# Nanobody design against a bacterial SDR family oxidoreductase

The target, an NAD(P)-dependent SDR family oxidoreductase from the Terrabacteria group (possibly one domain of it): MQQNRKIDISVNNVAINFEMGNFTEMKWDQFLPKIEEEMKAAFVSTEAVLDVMKKQNYGKLIYISSSLSNNPMPGFIAHGTAKGALNSFVRFLAQELGTYNITANTIAPGMVETDLTKDTPLTEKEQAANFTPLGRIAQPVDVARVALYLASQQSNFVTGTYIPVSGGMEMN

The starting binder, a 115-residue nanobody: QVQLQESGGGLVQAGGSLRLSCAVSGIIARLNFMYWYRQAPGKQRELVAIIMWDGVTGYADSAKGRFTISRDNTKNTVYLQMDNLKPEDTAVYYCNAANYRLNYWGQGTQVTVSS

A model of the two together, with the target as the first chain:
């Protein structure tokens, strides 16, 4: 019994632990669970809002991916594969749901600073500046601003995209 | 200039516990991925545990249920709590800070588990 329900925005941001390991040391039952859990979370959260968004002829679907989907690191084959699947899932959603004026996009945050002190020495600030073309590490607000843009009507013509938020560490 | 310094190693009886620390100069502990590796004599270096910048963790099979990686950003320190230690855990343990552009290693700390 859903009446006059409005859901304009869905953000999928679920932290799911994973089995680490190089491929040569990983068994199938260590590899698969991250992929399965990641895709189930994305599928269920999308399913939960889709009827309402279709009725509205409007919706903003936003998914949190990872730079590891495009930039492999040791131990991350299960995680990176799962996030790669998420990227593809979102592109298929964008293709299918566009007729309902629903956009679907991913954000791939890079390095985000959460607890640096104000007393950080200058040499450490110079080291941080060299990690990105923009000369600094992202703050949580940098990611939030991109999410806000993707949630707003200003992004009505943006769908099916993967957006790195990394100050230029990742370029596609 | 980045420096990683491990500490907390030593000799312990089987079934015992140790907590390793990795002190990181600057903001490197927050960069992306902090790893613990280990290397037993005559063997290749192997991954033990990972912690991501957002707190997500991962463990090798040999470490699961016994080891816990954690981070204190106010102290720029990464920890490896090792419980129920076994002789096969004997190795030099290394702290590693990395992303797809940068890779920094500590000098290692010896852990020895006697029967």
């Amino acid at each position: 019994m859903q009446q006059n329900r409005k859901i304009d925005i869905s953000v999928n941001n679920v932290a799911i632990n994973f089995e680490m390991g190089n491929f040569t040391e990983m068994k199938w039952d260590q590899f698969l669970p991250k992929i399965e859990e990641e895709m189930k979370a994305a599928f269920v959260s999308t399913e939960a809002v889709l009827d309402v968004m279709k009725k509205q002829n409007y919706g903003k679907l936003i998914y949190i991916s990872s730079s590891l989907s495009n930039n492999p690191m040791p131990g991350f084959i299960a995680h990176g594969t799962a996030k790669g699947a998420l990227n593809s899932f979102v592109r298929f959603l964008a293709q299918e749901l566009g007729t309902y004026n629903i956009t679907a996009n991913t954000i791939a945050p890079g390095m985000v600073e959460t607890d640096l002190t104000k007393d950080t020495p200058l040499t450490e600030k110079e080291q941080a500046a060299n990690f990105t073309p923009l000369g600094r590490i992202a703050q949580p607000v940098d990611v939030a601003r991109v999410a806000l843009y993707l949630a707003s009507q200003q992004s009505n013509f943006v769908t099916g995209t993967y957006i790195p938020v990394s100050g230029g560490m990742e370029m596609n | 200039q980045v420096q990683l310094q491990e500490s907390g190693g030593g000799l312990v009886q089987a079934g015992g516990s140790l907590r390793l620390s990795c002190a990181v100069s600057g903001i490197i502990a927050r960069l992306n991925f902090m790893y613990w590796y280990r290397q037993a004599p005559g063997k290749q270096r192997e991954l033990v545990a990972i912690i991501m910048w957002d707190g997500v963790t991962g463990y090798a099979d040999s470490a699961k249920g016994r080891f816990t990686i954690s981070r204190d950003n106010t102290k720029n320190t990464v920890y490896l709590q090792m419980d129920n230690l076994k002789p096969e855990d004997t190795a030099v343990y290394y702290c590693n800070a990395a992303n797809y552009r940068l890779n920094y290693w500590g000098q290692g700390t010896q852990v020895t588990v006697s029967s």

The site on the target was built largely from loops, including N17 to M20, M73 to F76, G110 to T114, and G168 and M169. Helices contributed S67, L68 and residues between T123 and F131. Numbering is sequential along each chain and follows no antibody scheme.

All structures and binding effects here were computed, and only experiments could confirm them. Each mutant was made from the current lead and compared with it. The first lead was the starting nanobody, which could not be placed reliably on the target.

## 1. G58T

G58T ranked worse. It put a branched side chain in place of a flexible CDR2 glycine, but neither version had a dependable pose, so contacts could not explain the drop.

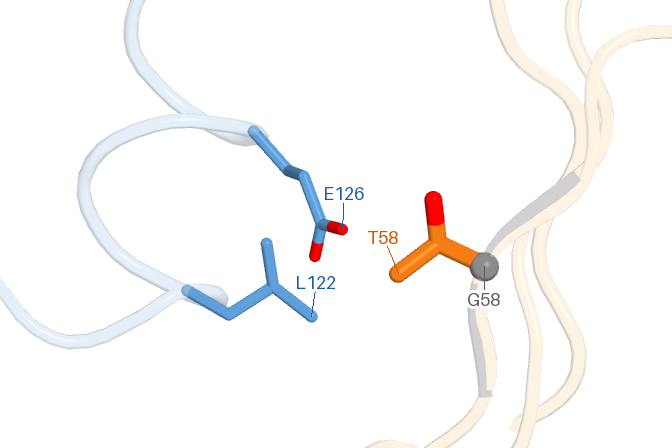
G58T near target L122 and E126, with the old binder laid onto the new pose; close-ups show the old side chain in gray, the new one in orange and target residues in blue. In every panel, a dashed line is a polar contact in that particular model; the discussion ignores those that don't recur across predictions.

## 2. W53E

W53E left the ranking about level, and the starting design stayed the lead. Trading a large CDR2 aromatic for an acid left the binding mode just as uncertain.

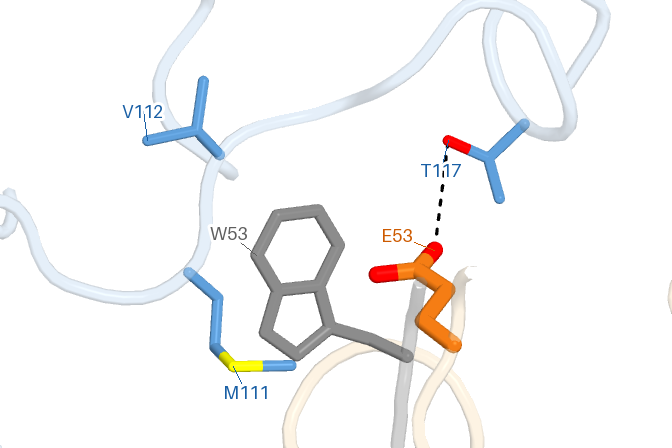
W53E near target M111, V112 and T117, with the old binder laid onto the new pose.

## 3. R30E + F33E

R30E + F33E ranked lower. CDR1 gave up a positive charge and an aromatic ring for two acids. With no trustworthy pose, neither substitution could be singled out.

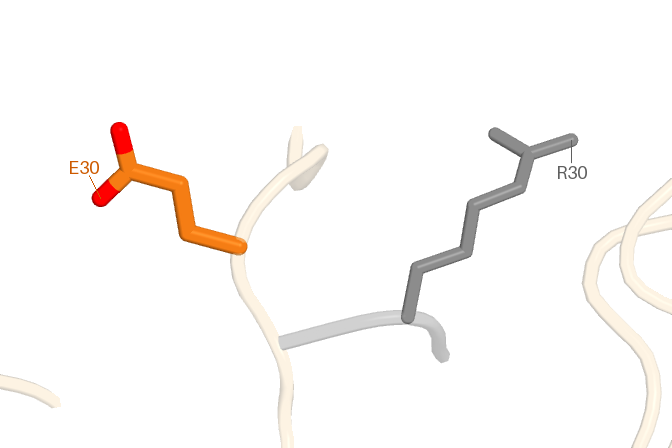
R30E, with the old binder laid onto the new pose and no target residue close enough to draw.

## 4. Y35F + A98S

With Y35F + A98S, computed binding went down. The pair removed a hydroxyl from CDR1 and added one to CDR3, and the placement remained too uncertain to say why that hurt.

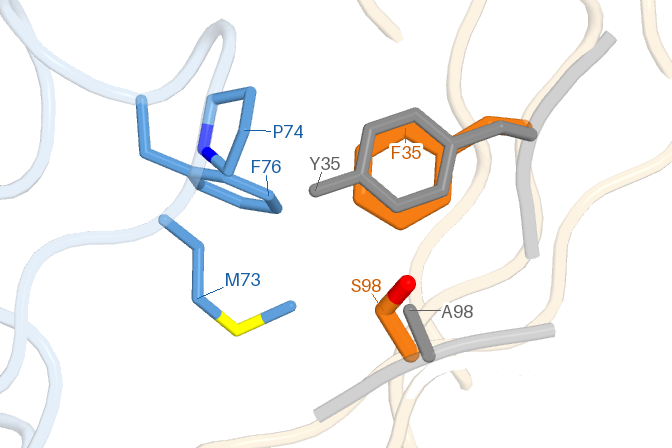
Y35F + A98S, with target M73, P74 and F76.

## 5. Y35H + W53F

Y35H + W53F ranked worse. Both positions, in CDR1 and CDR2, received smaller rings, and again there were no reliable contacts to interpret.

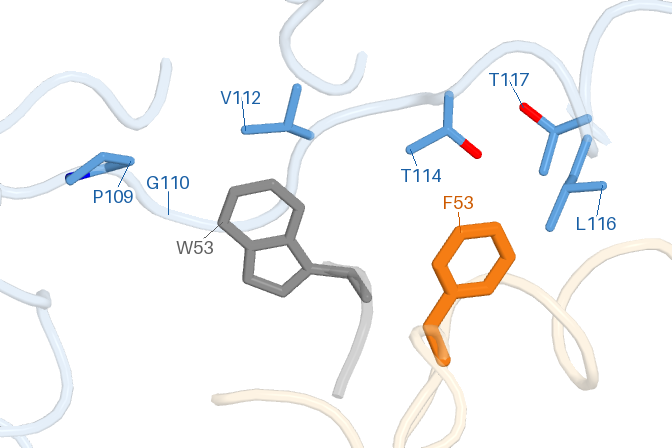
W53F, with target P109, G110, V112, T114, L116 and T117.

## 6. N99F + R101Y

N99F + R101Y ranked below the lead. Aromatics replaced an amide and a positive charge in CDR3 without settling the nanobody on the target.

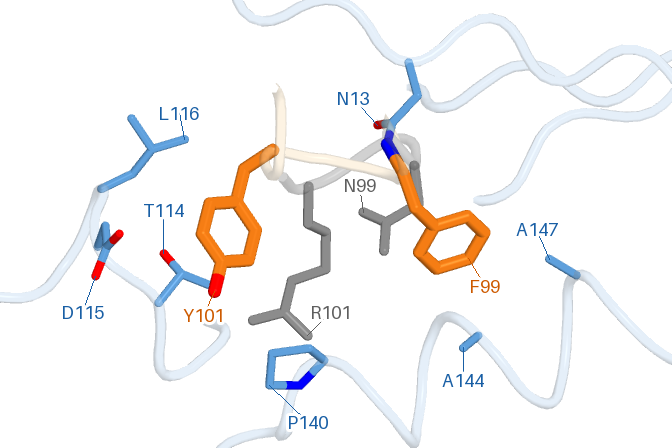
N99F + R101Y near target N13, T114, D115, L116, P140, A144 and A147, with the old binder laid onto the new pose.

## 7. R101P

R101P lowered computed binding. Proline removed the charge and hydrogen-bond donors at this CDR3 position and restricted the backbone. The unresolved pose could not show which loss mattered.

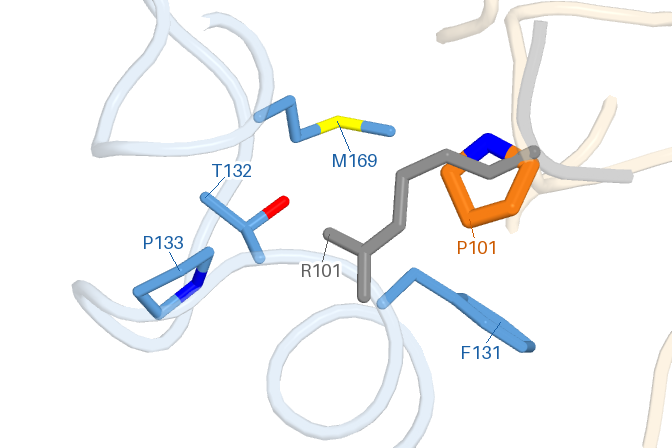
R101P, with target F131, T132, P133 and M169.

## 8. R30I

R30I ranked about the same and was not kept. The CDR1 isoleucine rested against target T117 and T120, whereas the arginine had had no dependable placement, but these contacts brought no advantage.

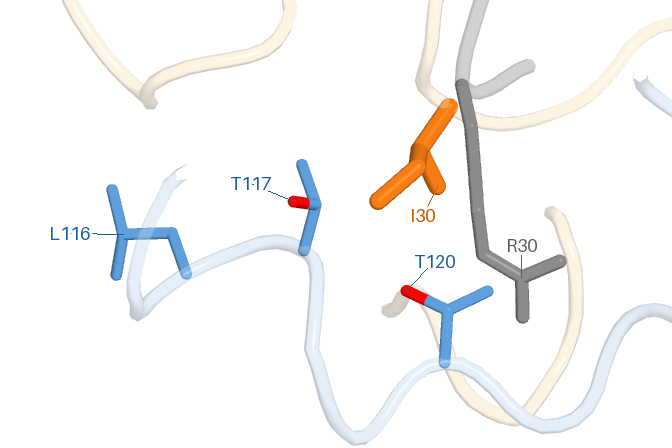
R30I near target L116, T117 and T120, with the old binder laid onto the new pose.

## 9. Y100L + Y104F

Y100L + Y104F ranked better and became the current lead. The nanobody now took a defined position, with CDR3 L100 against target N71, M73 and M169, while binder F104 made no consistent contact. A nonpolar side chain plausibly suited the two methionines, although the gain belonged to the pair.

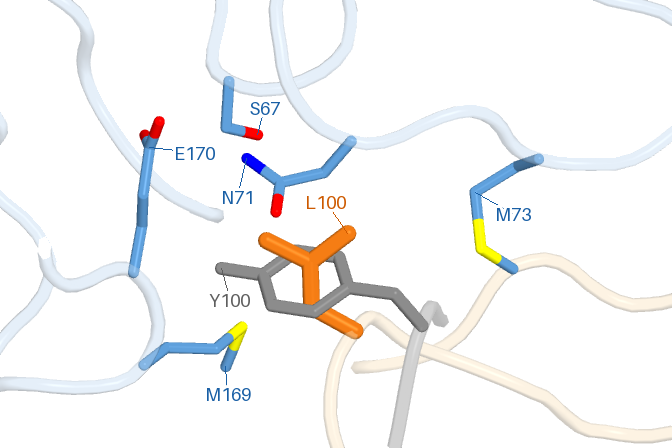
Y100L, with target S67, N71, M73, M169 and E170.

## 10. R101V

R101V sent computed binding sharply down. In the lead, binder R101 had hydrogen-bonded to the backbone of target G168 and lain against M169; with valine, the pose became unreliable. Arginine's reach and donor groups probably anchored CDR3, which would also fit the earlier results with proline and tyrosine.

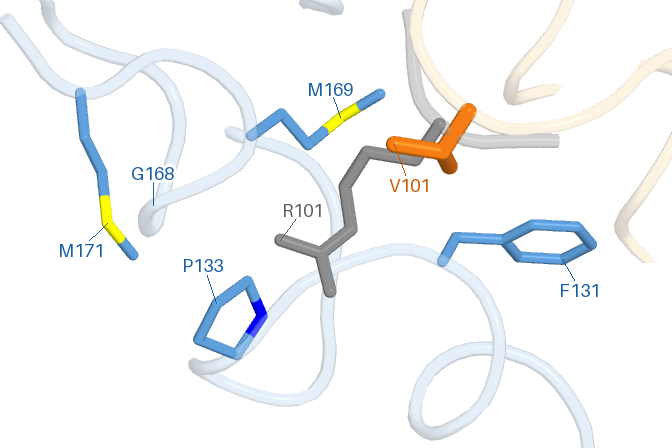
R101V, with target F131, P133, G168, M169 and M171.

## 11. F33Y + V56W

F33Y + V56W ranked higher and was carried forward. In CDR2, V56 had only grazed target M20, whereas W56 hydrogen-bonded to N17 and lay against F18 and F76. Tryptophan offers both a broad ring and an NH donor, a likely match for this aromatic and polar patch.

In CDR1, Y33 kept the phenylalanine's contacts with target M73 and F76 and exchanged M111 for L68. Binder I27 lost touch with target L116. The larger local change was at position 56, but neither substitution was tested alone.

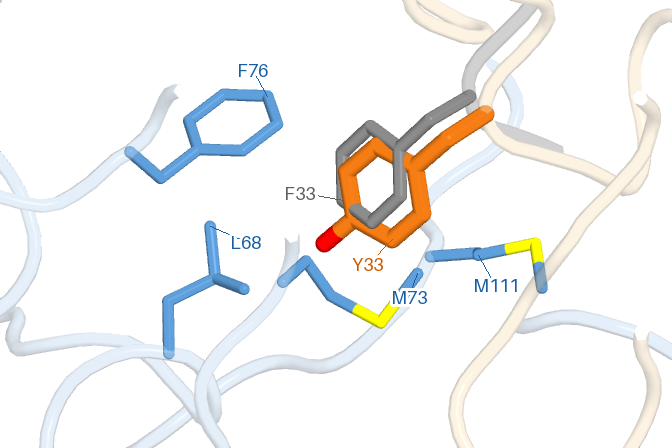
F33Y, with target L68, M73, F76 and M111.

## 12. L100F

Computed binding went up with L100F, making it the current lead. The CDR3 ring retained target N71 and M169 and traded M73 for E170. Elsewhere, binder R30 reached target I137, and framework E46 moved away from the like charge of target E25. The broader nonpolar face may have fitted better, though those distant shifts could also have contributed.

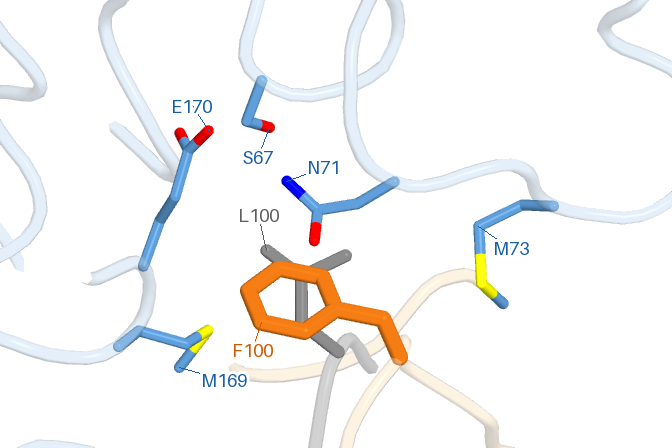
L100F, with target S67, N71, M73, M169 and E170.

## 13. R30I + F100Y

R30I + F100Y ranked worse. Binder R30 had formed a salt bridge with target E124 and touched I137; isoleucine lay against L116 and T117 instead. Y100 kept target N71 and M169 but lost E170. Binder F104 also lost a contact it had by then made with target F131, while binder N73 gained a hydrogen bond to the target's L116 backbone.

Either the broken salt bridge or the added hydroxyl could have been responsible. R30I alone had been neutral, but in a design without a settled pose.

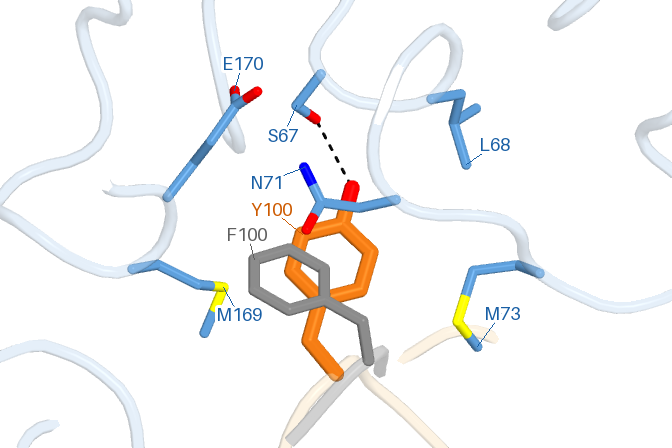
F100Y, with target S67, L68, N71, M73, M169 and E170.

## 14. Y33F + W56A

Y33F + W56A ranked far lower. F33 still met target L68, M73 and F76, losing only M111, which Y33 touched in this lead. A56 gave up target N17, F18 and F76 and merely brushed M20, so the missing tryptophan was the likelier cause.

The rest of the interface shifted too. Binder R30, L47 and D61 lost target I137, M20 and Q30, respectively. New contacts from binder V2, M52 and N99 to target F131, M20 and M169 did not compensate.

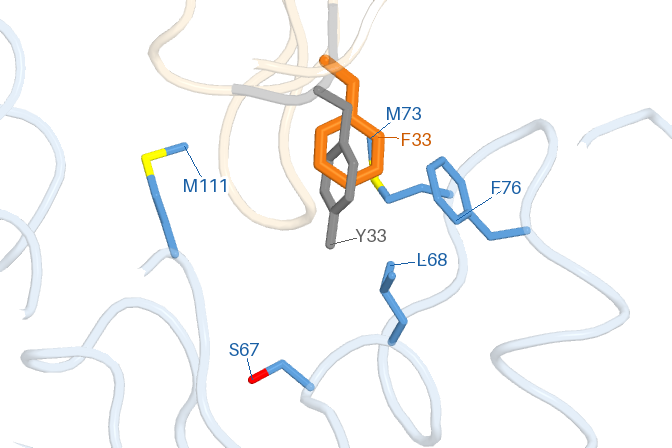
Y33F, with target S67, L68, M73, F76 and M111.

## 15. A29V

A29V ranked better and took over as the current lead, although neither alanine nor valine consistently touched the target. Its CDR1 neighbors changed instead: I28 gained target E124 and Q127, and L31 gained E124. Meanwhile, binder I27, R30 and Y33 lost target A128, I137 and L68, respectively. The branched valine may have reshaped the loop to sit better along that helix.

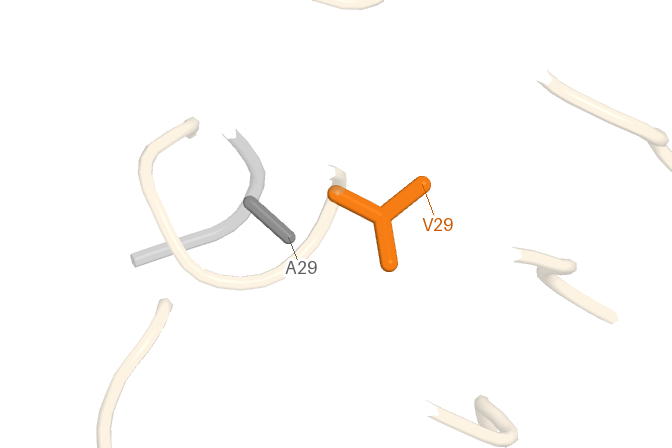
A29V, with no target residue close enough to draw.

## 16. G26K + Y35L

With G26K + Y35L, computed binding fell steeply, and the pose was no longer reliable. In the lead's CDR1, the G26 backbone had hydrogen-bonded to target Q127, and Y35 had both leaned on target P74 and hydrogen-bonded to its backbone. Leucine could not supply that bond, and lysine may have disturbed a conformation that glycine allowed. Their effects were not separated.

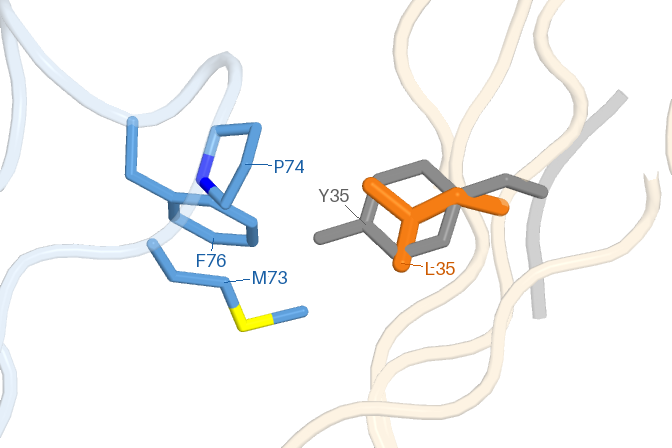
Y35L, with target M73, P74 and F76.

## 17. I50K + Y59P

I50K + Y59P ranked much worse and left no credible pose. In CDR2, I50 had nestled against target M20 and F76, while Y59 had only skimmed M20. A charge on that nonpolar patch was probably costly, and proline could also have distorted the binder's backbone.

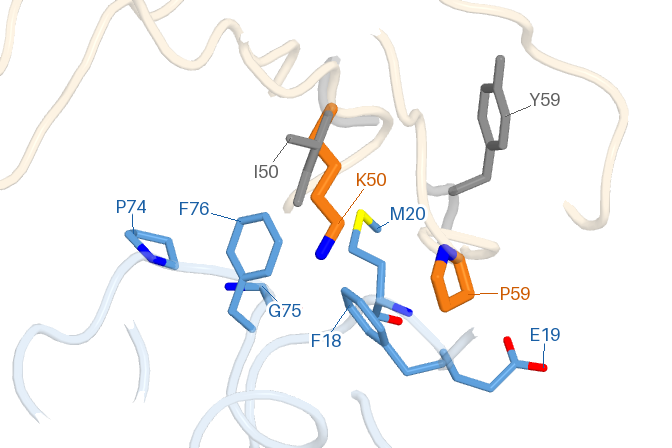
I50K + Y59P near target F18, E19, M20, P74, G75 and F76, with the mutant laid onto the earlier design's pose.

## 18. I28T + Y59F

I28T + Y59F made little difference to the ranking and was not adopted. In CDR1, T28 kept target E124 but lost the isoleucine's contacts with T123 and Q127. In CDR2, F59 grazed target M20 just as tyrosine had. Both positions appeared to tolerate modest change.

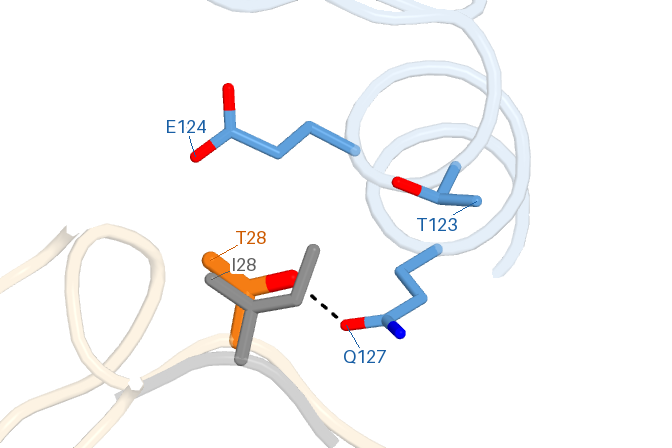
I28T, with target T123, E124 and Q127.

## The final design and what the target favors

The best design was mutant 15, carrying A29V + F33Y + V56W + Y100F + Y104F. It ranked far better than the start, with moderate confidence in its predicted interface.

Its sequence: QVQLQESGGGLVQAGGSLRLSCAVSGIIVRLNYMYWYRQAPGKQRELVAIIMWDGWTGYADSAKGRFTISRDNTKNTVYLQMDNLKPEDTAVYYCNAANFRLNFWGQGTQVTVSS

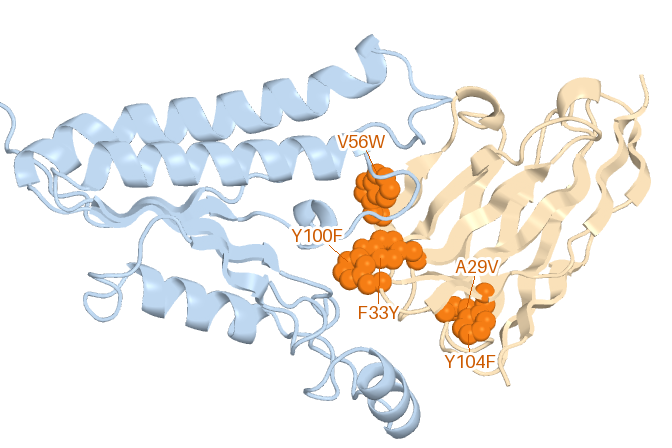
The final complex, with the target in pale blue, the binder in pale orange and side chains that differ from the start as orange spheres.

In CDR3, the predictions favored phenylalanine at position 100, which ended up against target S67, N71, M73 and M169. Beside it they favored R101, touching target F131 and hydrogen-bonding to the G168 and M169 backbone. Single substitutions supported both choices.

Around target F76, they favored aromatic and nonpolar side chains: binder Y33, I50, M52 and W56. Rings with a hydrogen-bond donor appeared useful here, with W56 reaching target N17 and Y35 the P74 backbone, though the evidence came from paired substitutions. Along the target helix from T123 to F131, the favored CDR1 had G26, a supporting V29, nonpolar L31, and R30 forming salt bridges with target E113 and E124.

The predictions argued against replacing binder R101 and, less directly, against shrinking W56, removing the Y35 hydroxyl, placing a charge at position 50 or restoring tyrosine at 100. In the framework, K64 paired with target E19, but D61 and E46 sat near the like charges of target E19 and E25. Whether removing those acids would improve computed binding remained untested.